# Substitutions in a minibinder against an Actinomyces inositol monophosphatase family protein

The target was an inositol monophosphatase family protein from Actinomyces.

Target sequence: MSAGGGSVTPEPSDGPTSSACLEELLACGVAAVRQAAAFALNPGEELRVEAKAHRNDLVTQVDRGVEERIAGHLEATGVPIHGEEAHRVEDFETYRGRAWVLDPIDGTLNYVATHRDWAISLALVDDGAPTVAVLADPVADRLYTAIRGRGAWVQP

Starting minibinder: QNLQKILVRAFRSSFRRNKGGGSSRAELKERVFRLASAADDDDHINFKELKKEVKKEIEEIPEEDEELKKDAEKSARSLKLFLQVFLSRR

Folding the sequences together gives this model.
Amino acid sequence: MSAGGGSVTPEPSDGPTSSACLEELLACGVAAVRQAAAFALNPGEELRVEAKAHRNDLVTQVDRGVEERIAGHLEATGVPIHGEEAHRVEDFETYRGRAWVLDPIDGTLNYVATHRDWAISLALVDDGAPTVAVLADPVADRLYTAIRGRGAWVQP
Amino acid sequence: QNLQKILVRAFRSSFRRNKGGGSSRAELKERVFRLASAADDDDHINFKELKKEVKKEIEEIPEEDEELKKDAEKSARSLKLFLQVFLSRR
Repeated sequence: MSAGGGSVTPEPSDGPTSSACLEELLACGVAAVRQAAAFALNPGEELRVEAKAHRNDLVTQVDRGVEERIAGHLEATGVPIHGEEAHRVEDFETYRGRAWVLDPIDGTLNYVATHRDWAISLALVDDGAPTVAVLADPVADRLYTAIRGRGAWVQP
Repeated sequence: QNLQKILVRAFRSSFRRNKGGGSSRAELKERVFRLASAADDDDHINFKELKKEVKKEIEEIPEEDEELKKDAEKSARSLKLFLQVFLSRR
């Protein structure tokens, strides 16, 4: 034990995108997407009743609920979120920092009409260059992940 | 490139229909994953050209199909981001 302290890490944040940091951020993204996927698969009784009456209202509320859940989970990372609903990074096209980029429901027509063949898409970008990707196909119970320069994986 | 043309074709197929020969969003994502997993050190995508080609496909969607156009724009962003990560150089 070098420093004798069990809480001392050897790597304070000395760079913007170390491999260790990307793996930890991927894990955060996976956890965020999994819990949001559970909501999207079963959004609750009130939303199901509303979907039968107003299909477009369901899509808007589910998109919003997924975004809110992911943003809330990822808030601890300190990385801002650029979503489609309530969360935006100002001037994202010229943004020079890190940001999560979120598409809460990709395939909203399929979500409402067939209840399958839709996805949740989350990426981490650094100065516009994506470094982490999380894609969920919740109906198929598939999660696709990748880290720049490290590979791509599929898991339940 | 052949890979880029295959990806543009897969994108277009995702927005024709949910039936017949059309592919779904989940199938597009799985195809991207399979193509990225099979990609070699020499597989390159010109992301500027890919963005242009995908934008052209979206513009061919009729204006009255607003929901489909919105979905296509979301899917194009996802496609670009995933490909950039999946095929990024080491």

All structures and binding outcomes described here were predicted by a model, and none was measured.

## Binder helix 2 and target Y144

Trial 1 made the substitution K29Y, and predicted binding was far stronger. On binder helix 2, K29 had formed a salt bridge with target D106 and rested against L135. The tyrosine kept both partners, now hydrogen bonding to D106, and also reached target A119 and Y144. Its ring probably covered this largely nonpolar patch better while its hydroxyl satisfied the aspartate. Elsewhere, binder D71 gained a hydrogen bond to the target T108 backbone. K29Y was carried forward.

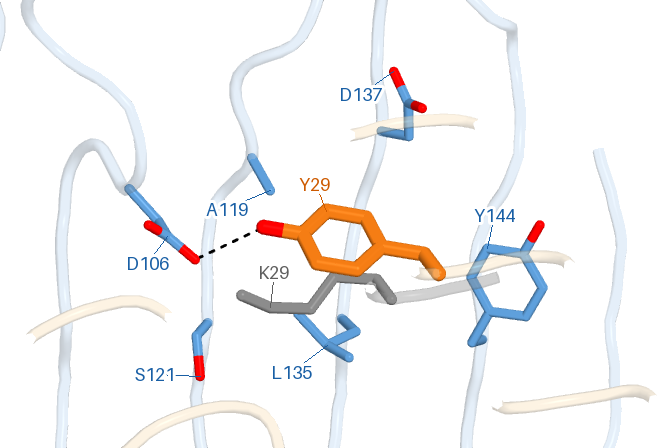
K29Y, with the old side chain in gray, the new one in orange, and target residues including D106, A119, L135 and Y144 in blue. Only one of the repeated predictions is pictured each time, with dashes for its possible hydrogen bonds; the text counts only contacts that most of the models share.

Trial 2, E30H+F33I+E67N, ranked lower than the best design so far and was dropped. Binder F33 had spread across target Y144, A152, W153 and V154, whereas isoleucine reached only Y144. Binder H30 preserved the hydrogen bond to target Y144, and N67 on helix 4 stayed against target L109. Losing the broad aromatic contact was the likeliest cause, although F33I was not tested alone.

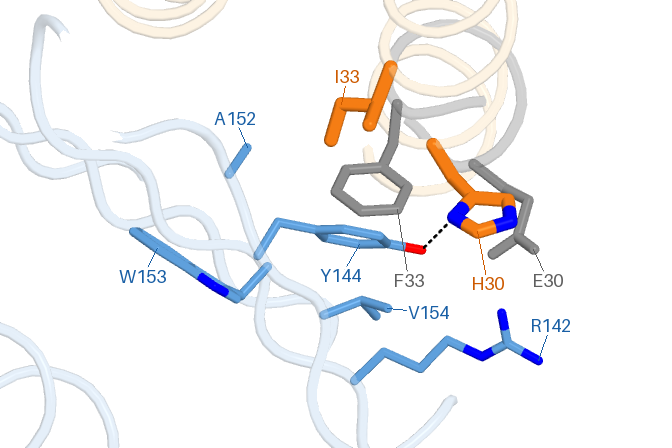
F33I and E30H beside target R142, Y144, A152, W153 and V154.

## The target loops at D106 and D117

With A26M+S75T+R89D in trial 3, the modelled interface improved. Binder A26 had only grazed target D117 and D137. The longer methionine lay against both, reached W118 and A119, and hydrogen bonded to D117 through its backbone. Binder T75 kept the serine's hydrogen bond to target D106, and D89 met target G149, where the arginine had found no lasting partner. Neighbouring binder R25 gained a salt bridge to target D117, while binder D71 lost its bond to the target T108 backbone. Better filling around position 26 may have helped, but no substitution was isolated. All three were kept.

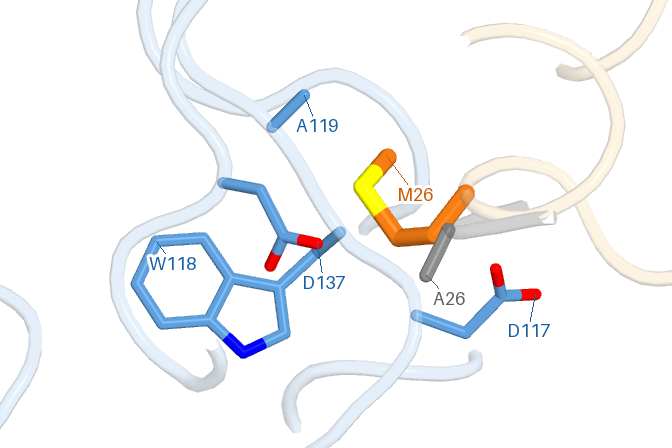
A26M beside target D117, W118, A119 and D137.

Trial 4 introduced R25K+D71E+F82V, and the predicted effect was negative. On helix 4, binder F82 had contacted target A133, Y144, T145, A146 and A152, but valine only skimmed S121 and A133. Binder K25 retained the salt bridge to target D106 and lost the one to D117. Binder E71, meanwhile, gained hydrogen bonds to the target backbone at T108 and L109. Removing a large ring from a nonpolar surface plausibly outweighed that gain, though the lysine could also have contributed. The set was discarded.

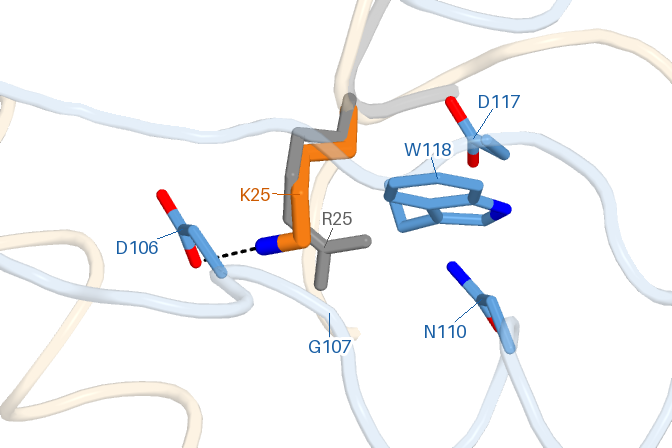
R25K near target D106, G107, N110, D117 and W118.

Trial 5 combined R25L+F86M and gave stronger predicted binding. Binder L25 gave up the arginine's salt bridges to target D106 and D117, yet stayed against both residues and kept its own backbone hydrogen bond to D117. Binder M86 touched target A152 as the phenylalanine had, without reaching G151. Along helix 4, binder L68 met target L109, and binder D71 recovered its bond to the target T108 backbone. A positive charge at position 25 therefore seemed dispensable, even beside acidic residues. The contribution of each substitution remained unresolved, and both were carried forward.

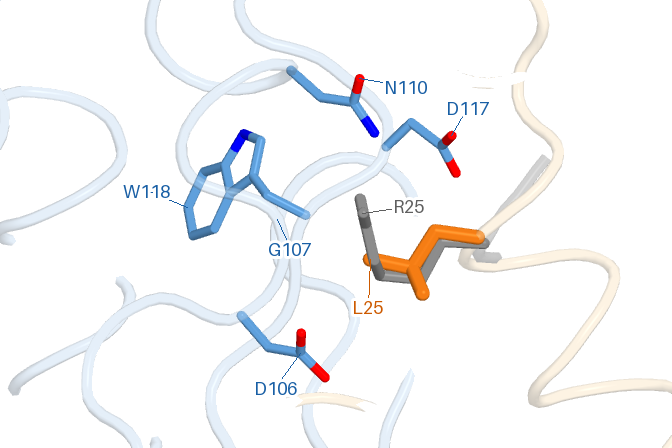
R25L near target D106, G107, N110, D117 and W118.

## Binder helix 4, facing target A133 and L109

Trial 6 tested V85D alone, and the modelled interface deteriorated sharply. Binder V85 had nestled among target P130, T131, V132, A133, A146, I147 and R148. Aspartate made hydrogen bonds to the target backbone at T131 and A133 but lost touch with A146 and I147. Burying a carboxylate strips away its water, and in this mostly nonpolar pocket the new bonds probably could not repay that cost. V85 was retained.

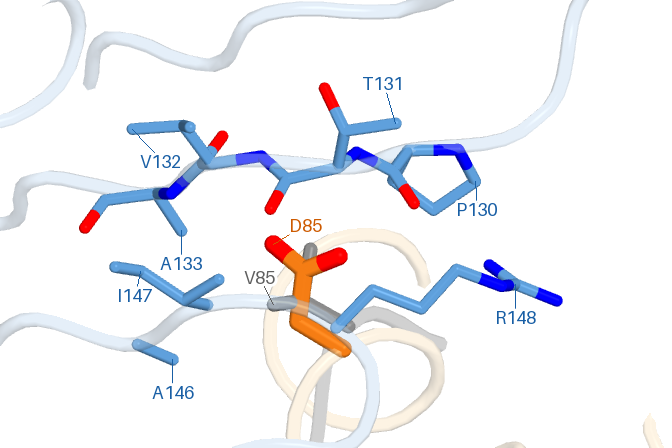
V85D among target P130 to A133 and A146 to R148.

In trial 7, S23P+D71E ranked about level with the best design so far. Binder loop position 23 had no persistent target contact as either residue. Binder D71 had hydrogen bonded to target T108 and the backbone of T108 and L109. Glutamate bonded to the G107 backbone instead and brought its charge near the similarly charged target D106. The loop appeared to accept either arrangement, and neither substitution was adopted.

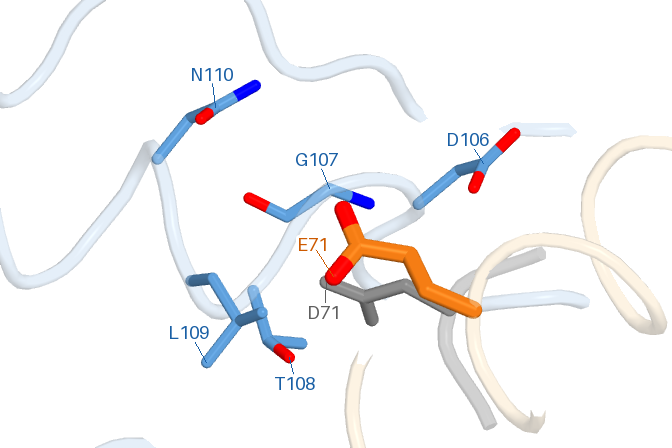
D71E beside target residues D106 to N110.

Predicted binding was essentially unchanged by E67L in trial 8. Both side chains at binder position 67 leaned on target L109. A leucine pair might seem the better chemical match, but it brought no new partner, and the carbon chain of glutamate may already have supplied what this spot could use. E67 stayed.

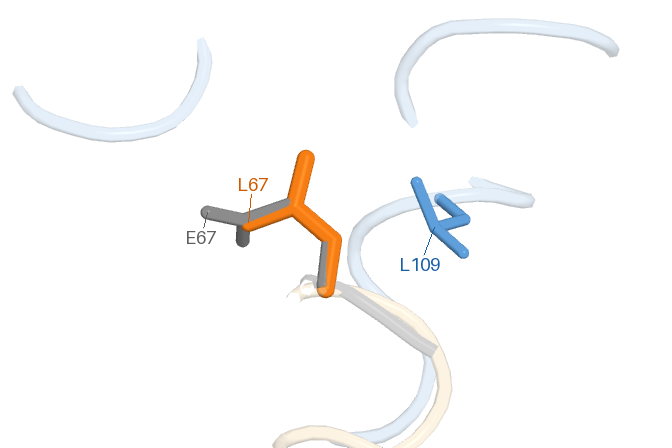
E67L next to target L109.

## The interface margins near target D117, Y144 and R148

Trial 9, S24G+S88G, had a neutral predicted effect. Binder position 24 only brushed target D117 before and after, while binder position 88 lost a faint contact with target R148. Neither serine side chain seemed to contribute much, and the glycines were not kept.

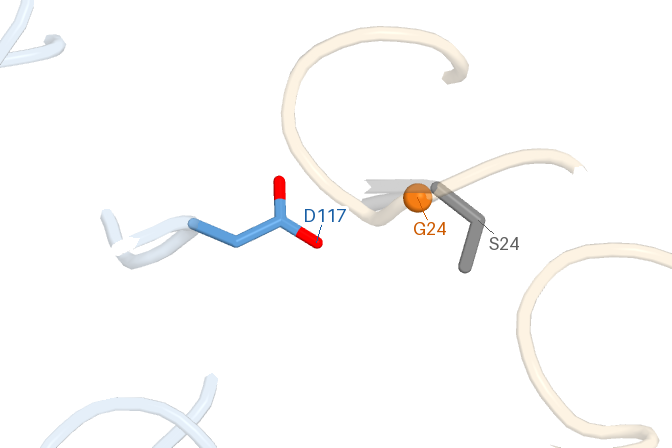
S24G next to target D117.

E30S followed in trial 10 and left the ranking about where it was. In this design, binder E30 made only glancing contact with target Y144, as did the serine. Shortening the side chain and removing its charge apparently sacrificed little, and E30 remained.

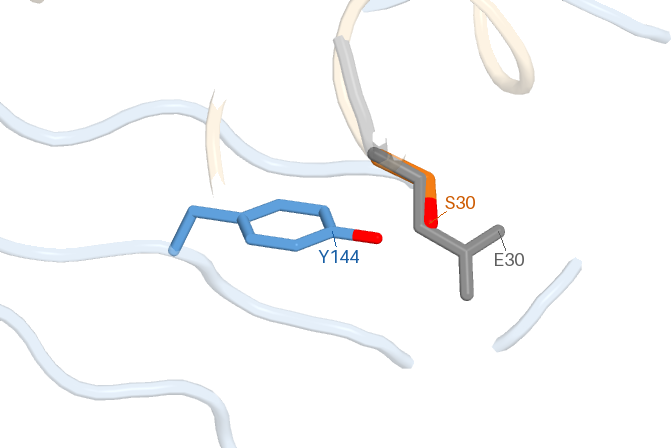
E30S next to target Y144.

## Binder helix 4, facing target S121 and P130

Trial 11 made S78N+Q84R, and the modelled interface neither improved nor deteriorated appreciably. Binder S78 had hydrogen bonded to target S121, and asparagine added bonds to D103 and D106. Binder R84 stayed against target P130 and added a bond to the G128 backbone. Polar groups trade bonds with water for bonds with a partner, which may explain why the richer network brought no net benefit. The pair was set aside.

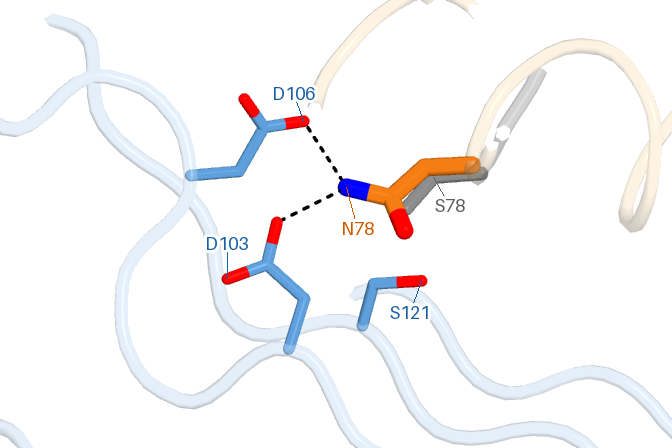
S78N among target D103, D106 and S121.

Trial 12 used S78N+Q84R+S88G, with predicted binding again similar to that of the best design so far. Binder N78 bonded to target D103 and D106, this time without the hydrogen bond to S121, and binder R84 again reached the target G128 backbone. Binder G88, like the serine, stayed at the fringe of target R148. The polar partners of position 78 seemed exchangeable, and nothing was carried forward.

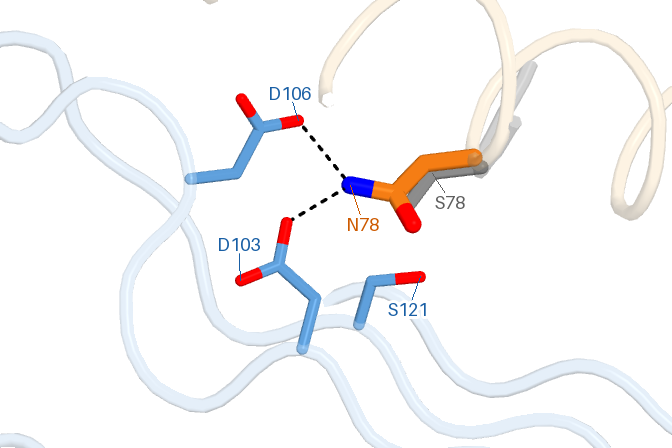
S78N with target D103, D106 and S121 around it.

## The helix flanks and neighbouring target loops

Trial 13 isolated S24G, which ranked about the same. The binder glycine made a backbone hydrogen bond to target D117, where serine had made only slight contact. That bond had been absent in trial 9, suggesting a marginal interaction. S24 was left in place.

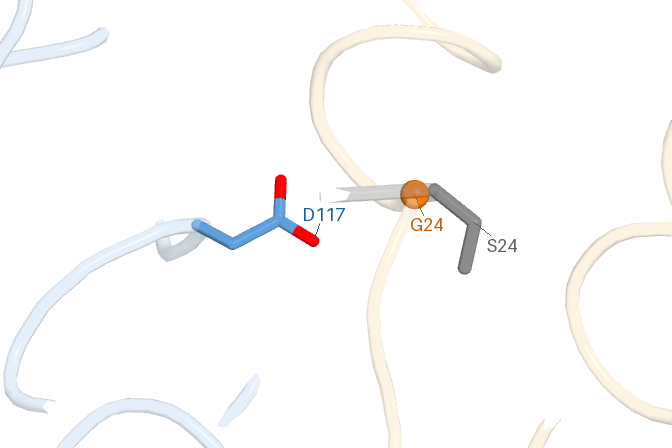
S24G alongside target D117.

Q84R on its own, in trial 14, had no clear predicted effect. Binder R84 kept the contact with target P130 and bonded to the G128 backbone. Binder F82 also gained contact with target L135, and binder S88 hydrogen bonded to target R148. These added contacts did not explain the flat result, and Q84 was retained.

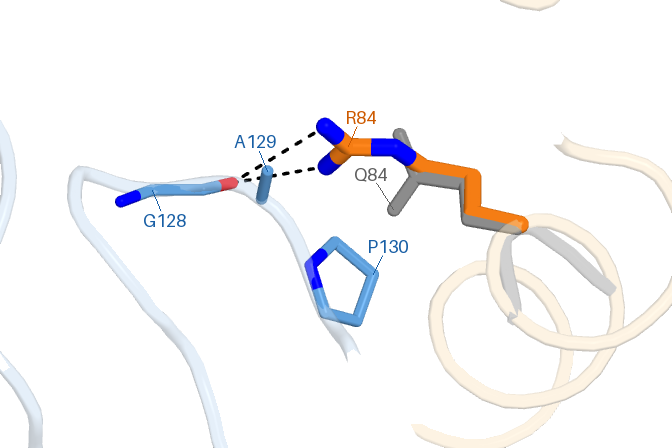
Q84R beside target G128, A129 and P130.

Trial 15 reversed a charge on binder helix 2 with R34E, and predicted binding held steady. Neither side chain engaged the target consistently, so the position probably lay too far away for its charge to matter. The substitution was not kept.

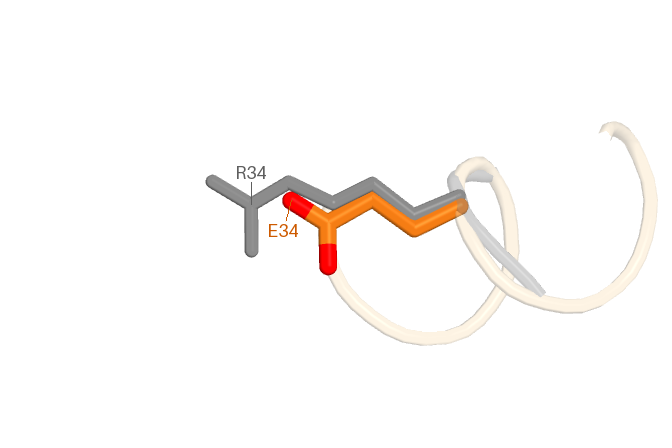
R34E, with no target residue near enough to be drawn.

In trial 16, D71E alone ranked roughly equal to the best design so far. Binder E71 kept hydrogen bonds to target T108 and exchanged the L109 backbone for that of G107. It also approached the negative charge of target D106, and binder K74 lost its bond to the target I105 backbone. Gains and losses may have cancelled, and D71 stayed. This tolerance pointed toward F82V or R25K as the source of the decline in trial 4, although the background had since changed.

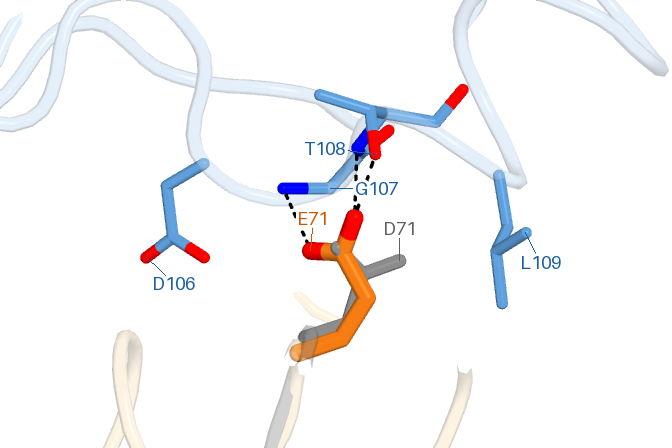
D71E beside target D106, G107, T108 and L109.

## The whole interface

The best design overall came from trial 5 and carried R25L+A26M+K29Y+S75T+F86M+R89D. It ranked far higher than the starting minibinder, and its interface was predicted with confidence.

Final sequence: QNLQKILVRAFRSSFRRNKGGGSSLMELYERVFRLASAADDDDHINFKELKKEVKKEIEEIPEEDEELKKDAEKTARSLKLFLQVMLSDR

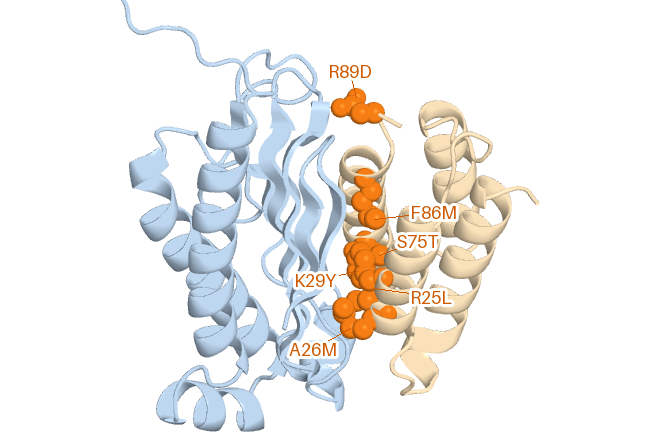
The final complex, with the target in pale blue, the binder in pale orange and the side chains that differ from the start as orange spheres.

On binder helix 2, the predictions favored large, uncharged side chains. The clearest case was tyrosine at 29, which combined nonpolar contact at target L135 with a hydrogen bond to D106. Leucine at 25 and methionine at 26 against the target D117 loop, and phenylalanine at 33 across target Y144 and A152 to V154, had support only from combined substitutions.

On helix 4, the predictions favored a nonpolar residue at 85 in the pocket around target A133 and I147 and, less certainly, a large ring at 82. Binder L81 and M86 extended this nonpolar face. Either acidic residue at 71 suited the region around target T108, and either serine or asparagine served at 78. Binder K74 and R77 formed salt bridges with target D103 and E84, respectively, but were never varied.

The predictions argued most strongly against burying an acidic side chain at 85, and more tentatively against shrinking the rings at 33 and 82. Substitutions at peripheral positions and extra hydrogen bonds from 78 or 84 offered no clear gain in predicted binding.